The binder covers a surface where helices meet an extended strand on the molybdopterin converting factor small subunit from Bacteroidota. The helices present aromatic side chains bordered by charged ones, while the strand and the chain's tail offer backbone for hydrogen bonds.

Target sequence: MKKILLLFFALLNFATCRGQSAYVILKDKETITDLITIYKVLPESSTTTELSEAELDLVKKASIEYIKDFNTAISEEFRKRGERKKYAKMYQIENLSNYKIQYVPYLNGKGEKEIWINGFCNDFDKDWRRELIHVFDGGNCYFTIRLNLTTGERLGIGTNGYA

Starting nanobody: QVQLQESGGGLVQAGGSLRLSCAASRSDSRIIEVNWYRQPPGMQRELVATIIAGIDPEYADSVKGRFTISRDRARNTVYLQMNSLKPEDTGVYYCNALLMSQRTLKFYDYWGQGTQVTVSS

Co-folded model of the target and the binder:
């Protein structure tokens, strides 16, 4: 009985570890400034804020639903293309456990809380827990999502292009 | 609204080169596929070149080896480099793009107004 219980516990832990995406929350002023001035992805009015554990849970749920709708829209459009429907997967965001995720909370010009979500499958051996990963190509290895947590509005989702 | 604008057409002697450009207006939409068509005088519009992200470009047999399609994402512009031009390449060249709005997830199929290419003997 004791040996059977230990084996079951080990199997359960292994499955749980495989189901999670690694993530970091980047909320420092330098990150926000770089997103405004260097990468030009946030409006100039953007300012720093915090992200609570409850807010992060809401962001995770909302982003999963947004990704599902994004993938569905691509599948539906590509179904019309006959033989080329097989290329839909090059645009879709699948297997989130293969991505590392940077969550960047900020306030917009109205004081509403928004979040920029940066997902990637390749960090180029950079310290991604401390610095932004920003790449122009690489296709669906890279995705971004923007959400307004205050209003519930979806602000945008997409993958990178291909070279 | 996304608008496509072609440029770079004109009159050129046989054996010459032209580079056509197709610029999309500023948009939150992502380009999925770009095509170049041409319409020779008195004939139907025909596909010349296709670029779909992540896939090698495809070309009509009549232009393979002479024409090259490429994309500059930073400028939101697609190019058609046309080399070794022949009189039968004469026609109105159109760019066509399939775009997806990143916010609404809707797809749009846009056409440019066309640019004239004339290849003289």
């Amino acid at each position: 009985m004791k040996k059977i219980l230990l084996l079951f516990f080990a199997l359960l832990n292994f499955a749980t570890c495989r189901g999670q995406s690694a993530y970091v929350i980047l909320k420092d002023k330098e990150t926000i400034t770089d997103l405004i001035t260097i990468y030009k992805v946030l409006p100039e009015s953007s300012t720093t804020t915090e992200l609570s554990e409850a807010e992060l849970d809401l962001v995770k749920k909302a982003s999963i639903e947004y990704i599902k709708d994004f993938n569905t829209a691509i599948s539906e459009e590509f179904r019309k293309r006959g033989e080329r429907k097989k290329y839909a997967k090059m645009y879709q965001i699948e297997n989130l456990s293969n991505y590392k995720i940077q969550y960047v909370p900020y306030l917009n010009g109205k004081g509403e809380k928004e979040i920029w979500i940066n997902g990637f499958c390749n960090d180029f051996d950079k310290d991604w827990r401390r610095e932004l990963i920003h790449v122009f190509d690489g296709g669906n290895c890279y995705f971004t999502i923007r959400l307004n947590l205050t209003t519930g509005e979806r602000l945008g989702i997409g993958t990178n292009g291909y070279a | 609204q996304v608008q496509l604008q072609e440029s770079g057409g004109g009159l050129v002697q046989a054996g010459g080169s032209l580079r056509l450009s197709c610029a999309a207006s500023r948009s939150d939409s992502r380009i999925i596929e770009v095509n170049w068509y041409r319409q020779p005088p008195g004939m139907q519009r025909e596909l010349v070149a296709t670029i779909i992200a992540g896939i090698d470009p495809e070309y009509a047999d009549s232009v393979k080896g002479r024409f090259t399609i490429s994309r500059d994402r930073a400028r939101n512009t697609v190019y058609l480099q046309m080399n070794s031009l022949k009189p039968e390449d004469t026609g109105v060249y159109y760019c066509n793009a399939l775009l997806m709005s990143q916010r609404t997830l809707k797809f749009y199929d846009y056409w440019g107004q066309g640019t004239q290419v004339t290849v003289s003997s």

Residues are numbered sequentially along each chain, not by an antibody scheme. CDR3 lies across target Tyr66, Phe70 and Ile74 and pairs with the strand at Ile157, while CDR1 and CDR2 meet target Phe78, Arg84, Tyr87 and Tyr91. Every structure and binding effect here is computed, not measured. Each design makes replacements in the template, the best nanobody so far.

## Design 1: position 55

Valine goes in place of Ile55, a CDR2 residue resting on target Tyr87 and Met90. Computed binding holds level, and the template stays. Valine reaches both partners, so isoleucine's extra carbon seems dispensable.

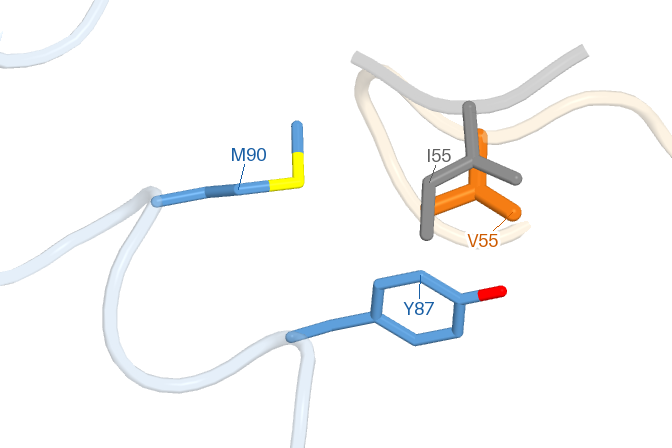
Valine in place of Ile55 beside Tyr87 and Met90, with the old side chain gray, the new one orange and target residues blue. Only one of the repeated predictions is pictured each time, with dashes for its possible hydrogen bonds; some don't hold up in repeat predictions, and the text doesn't count them.

## Design 2: positions 55 and 105

Methionine in place of Ile55 comes with tryptophan in place of Leu105, which lies against target Tyr66, Asp69 and Phe70. The pair scores below the template. No reliable pose emerges, so contacts cannot explain the drop, and either replacement could be responsible.

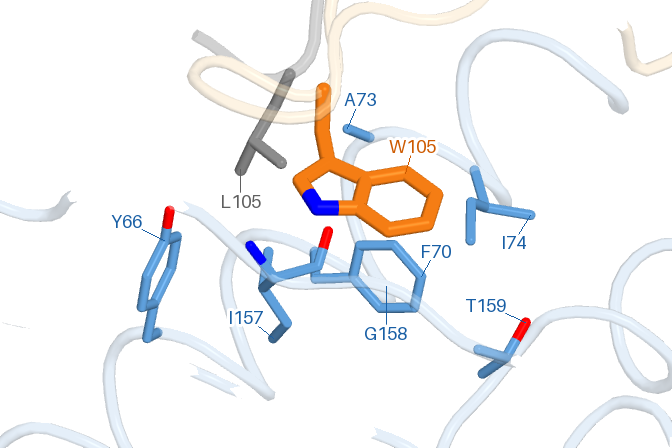
Tryptophan in place of Leu105, laid onto the template's pose near target Tyr66, Phe70 and Ile157.

## Design 3: positions 103 and 105

This design has valine in place of Leu105 and glutamine in place of Arg103, which forms a salt bridge with target Glu153 and touches Leu155. It scores about even with the template, which is kept. Glutamine only grazes the target, and valine settles against target Phe70 and Ala73. The salt bridge appears not to be essential.

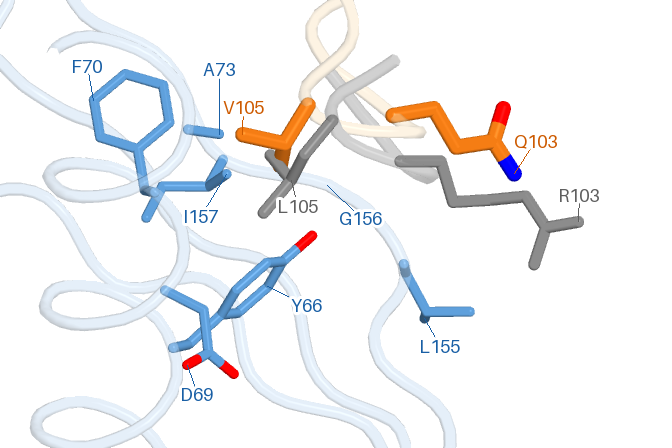
Valine in place of Leu105 and glutamine in place of Arg103, near target Tyr66, Phe70, Ala73 and Leu155.

## Design 4: position 30

In CDR1, Arg30 hydrogen-bonds to target Thr159 and the backbone of Asn160. With lysine in its place, computed binding is essentially unchanged, and arginine stays. Lysine keeps those bonds, suggesting that either long, positive donor serves.

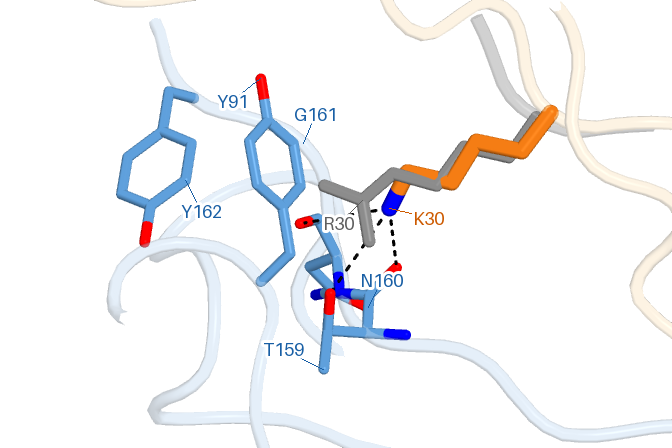
Lysine in place of Arg30, beside target Thr159 and Asn160.

## Design 5: position 32

Leucine goes in place of Ile32, which sits against target Phe78 and Tyr91. The result is a near tie, leaving the template as it is. Leucine loses Phe78 but keeps both the packing and the backbone hydrogen bond with Tyr91, which may be enough.

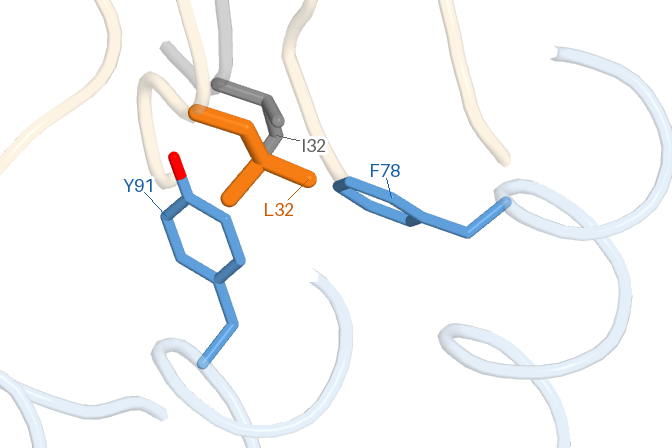
Leucine in place of Ile32, with target Phe78 and Tyr91.

## Design 6: positions 103 and 105

Valine in place of Arg103, the partner of target Glu153, accompanies threonine in place of Leu105, over the target helix. Computed binding goes down. Valine merely brushes the strand, threonine packs only against target Phe70, and binder Ile32 loses its bond to Tyr91. A polar hydroxyl may suit this aromatic patch poorly, though neither replacement is tested alone.

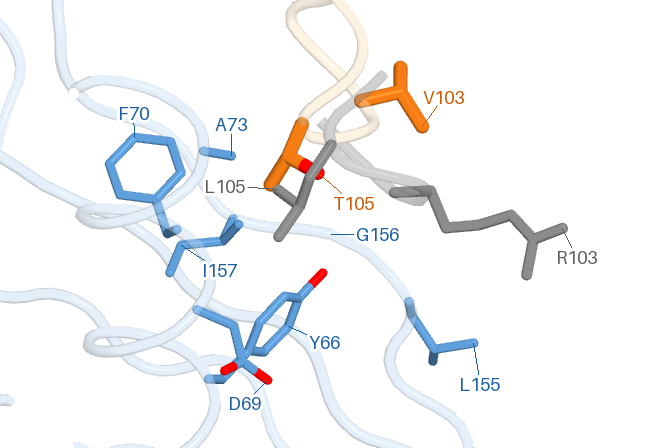
Threonine in place of Leu105 and valine in place of Arg103, near target Phe70, Leu155 and Gly156.

## Design 7: position 107

Phe107 in CDR3 covers target Ala73, Ile74 and Glu77. With valine in its place, the design scores below the template. Its pose is uncertain, but a short side chain probably cannot span the helix surface as the ring does.

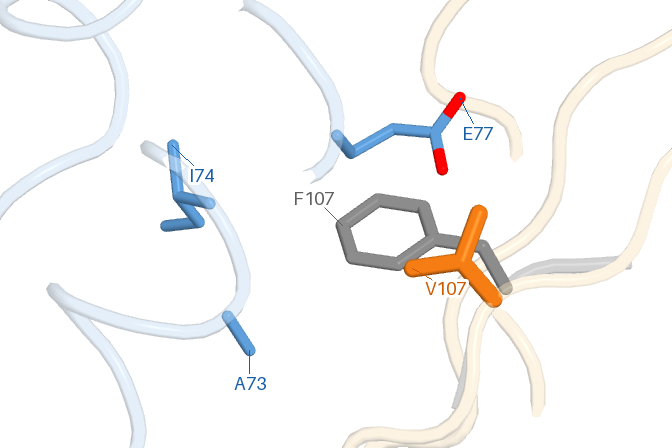
Valine in place of Phe107, by target Ala73, Ile74 and Glu77.

## Design 8: position 52

Phenylalanine goes in place of Ile52, a CDR2 residue touching only target Arg84. Computed binding goes up, and this becomes the template. The ring keeps Arg84 and also reaches target Phe78, Tyr87 and Tyr91, while binder Glu58 gains a salt bridge to Arg84. The larger side chain probably fills aromatic-lined space that isoleucine leaves open.

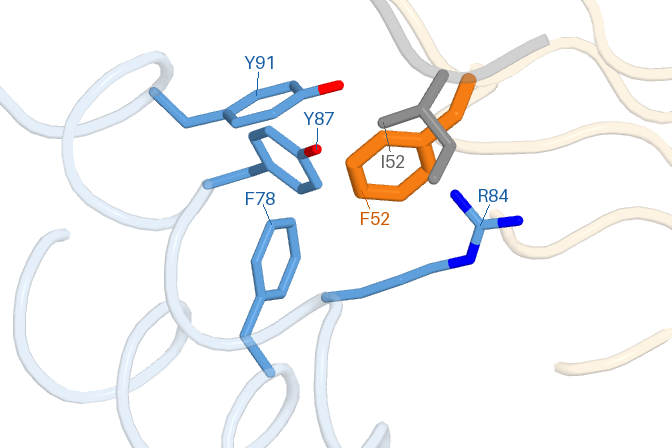
Phenylalanine in place of Ile52, among target Phe78, Arg84, Tyr87 and Tyr91.

## Design 9: position 107

Valine in place of Phe107 returns, now alongside Phe52, with the old ring still covering target Ala73, Ile74 and Glu77. This design scores far below the template. Again it has no trustworthy pose, and the added CDR2 ring apparently cannot make up for the one removed.

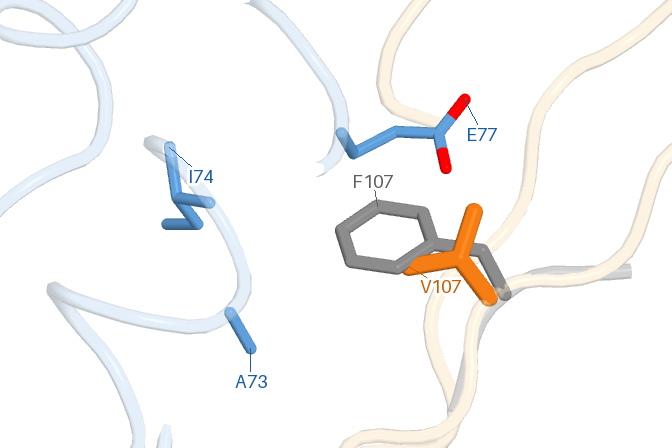
Valine in place of Phe107, facing target Ala73, Ile74 and Glu77.

## Design 10: position 100

Leucine goes in place of Met100, which leans on target Phe70. Computed binding hardly moves, and methionine stays. Leucine only skims target Phe70 and Ile74, so an aliphatic side chain may suffice here without close packing.

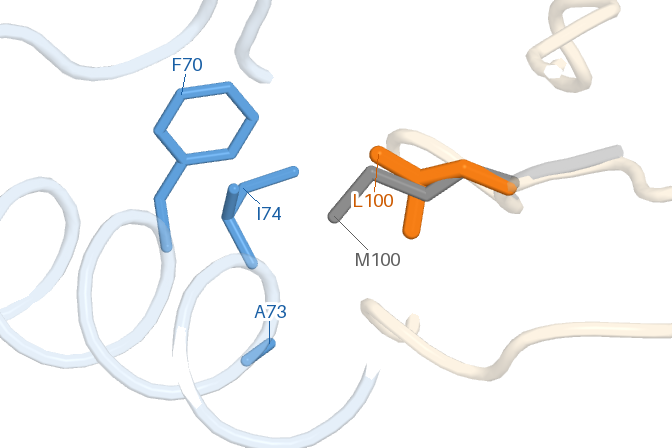
Leucine in place of Met100, near target Phe70, Ala73 and Ile74.

## Design 11: positions 56 and 102

Valine goes in place of Asp56, which has no steady target contact, and arginine in place of Gln102, whose backbone bonds to target Tyr66 and Ile157. Computed binding goes up sharply, and both replacements enter the template.

Val56 packs against target Tyr87 and Met90, while Arg102 preserves the backbone bonds. CDR2 also adjusts: Ala53 and Ile55 reach target Tyr162, Glu58 pairs with target Lys86, and Phe52 lets go of target Phe78 and Tyr91. Trading a carboxylate for hydrophobic packing is a plausible cause, but the effects of the two replacements cannot be separated.

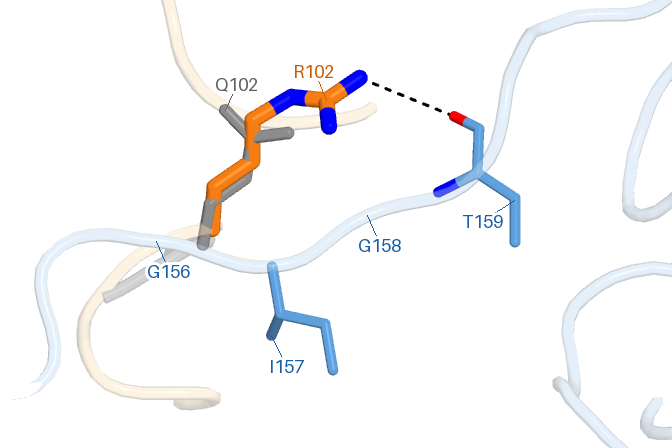
Arginine in place of Gln102, along target Gly156, Ile157, Gly158 and Thr159.

## Design 12: position 100

Met100 now rests on target Phe70 and Ile74. With phenylalanine in its place, computed binding goes down steeply. The ring retains only Phe70, and binder Arg73 and Arg103 lose hydrogen bonds, although other contacts form. Since leucine is tolerated, the rigid ring's shape is the likely problem.

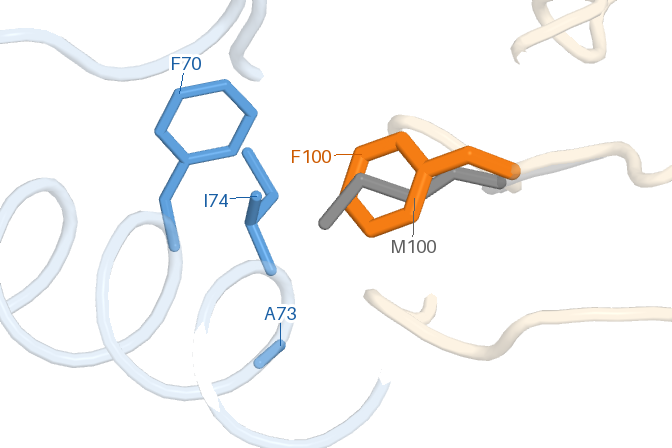
Phenylalanine in place of Met100, beside target Phe70, Ala73 and Ile74.

## Design 13: positions 105 and 107

Glutamate in place of Leu105 and tryptophan in place of Phe107 alter residues lining the target helix from Tyr66 to Glu77. Together they score far below the template. There is no dependable pose to interpret. Repulsion from target Asp69, crowding by tryptophan, or both could contribute.

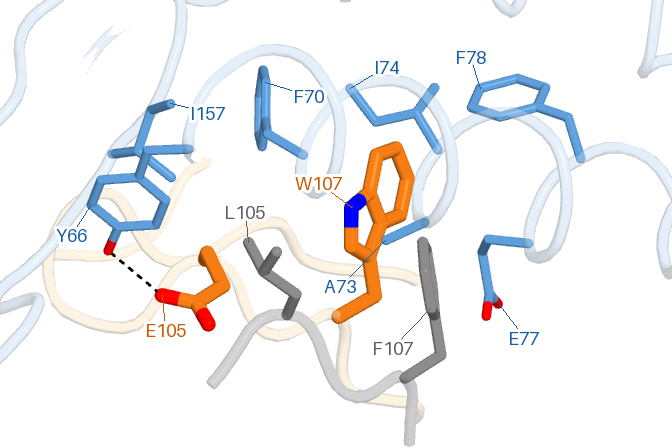
Glutamate in place of Leu105 and tryptophan in place of Phe107, near target Tyr66, Phe70, Ile74 and Glu77.

## Design 14: position 100

Glutamate goes in place of Met100, over target Phe70 and Ile74. Computed binding goes down by a wide margin. Glutamate makes scant contact with either, and binder Arg30 loses its bonds to the target backbone. Leucine's contact is similarly light, so the penalty probably comes from putting a charge on a hydrophobic patch.

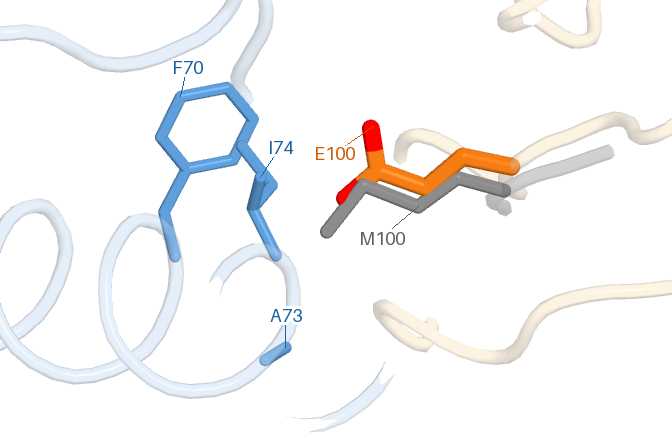
Glutamate in place of Met100, with target Phe70, Ala73 and Ile74.

## Design 15: position 31

Proline goes in place of Ile31, a CDR1 residue without steady target contact. The design scores above the template and succeeds it. Proline makes no steady contact either, but binder Arg73 gains a salt bridge to target Asp137 and Arg102 packs against target Ile157, while some bonds to the target backbone lapse. Proline may restrain the loop in a useful shape, though the contacts do not settle this.

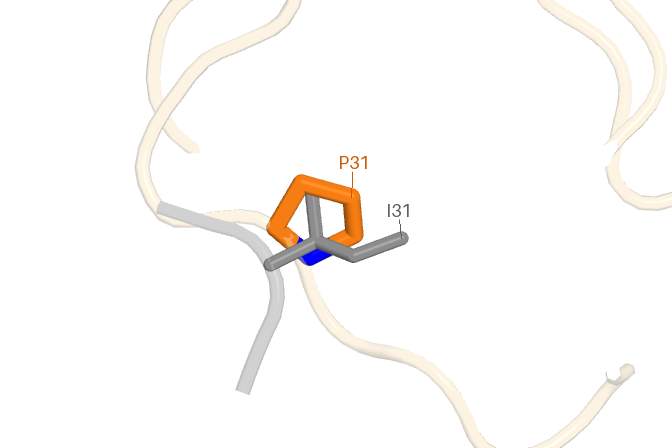
Proline in place of Ile31, with no target residue near enough to draw.

## The resulting nanobody

Design 15 is the best overall, carrying Pro31, Phe52, Val56 and Arg102. Its predicted binding is far above that of the start, and its interface is modelled with confidence.

Final sequence: QVQLQESGGGLVQAGGSLRLSCAASRSDSRPIEVNWYRQPPGMQRELVATIFAGIVPEYADSVKGRFTISRDRARNTVYLQMNSLKPEDTGVYYCNALLMSRRTLKFYDYWGQGTQVTVSS

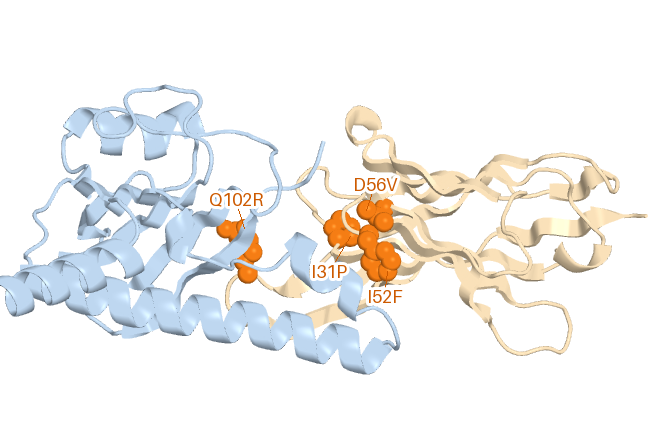
The final complex, with the target pale blue, the binder pale orange and side chains that differ from the start as orange spheres.

## What this target wants

The predictions favor hydrophobic side chains of fitting size on two patches. Around target Phe70 and Ile74, that means methionine or leucine at binder position 100, leucine or perhaps valine at 105, and phenylalanine at 107. Around target Tyr87 and Met90, it means phenylalanine at binder position 52 and isoleucine or valine at 55. Valine at 56 is favored together with arginine at 102, as is proline at the noncontacting position 31.

Polar contacts frame these patches. The backbone of binder residue 102 pairs with target Ile157, arginine or lysine at 30 bonds to target Thr159, and binder Glu33, Glu58 and Asp109 meet the target's Arg81, Arg84 and Lys86.

The predictions argue against phenylalanine or glutamate at 100 and against shrinking 107 to valine. Polar or very bulky residues at 105 also look unfavorable, although each was tried only alongside another replacement.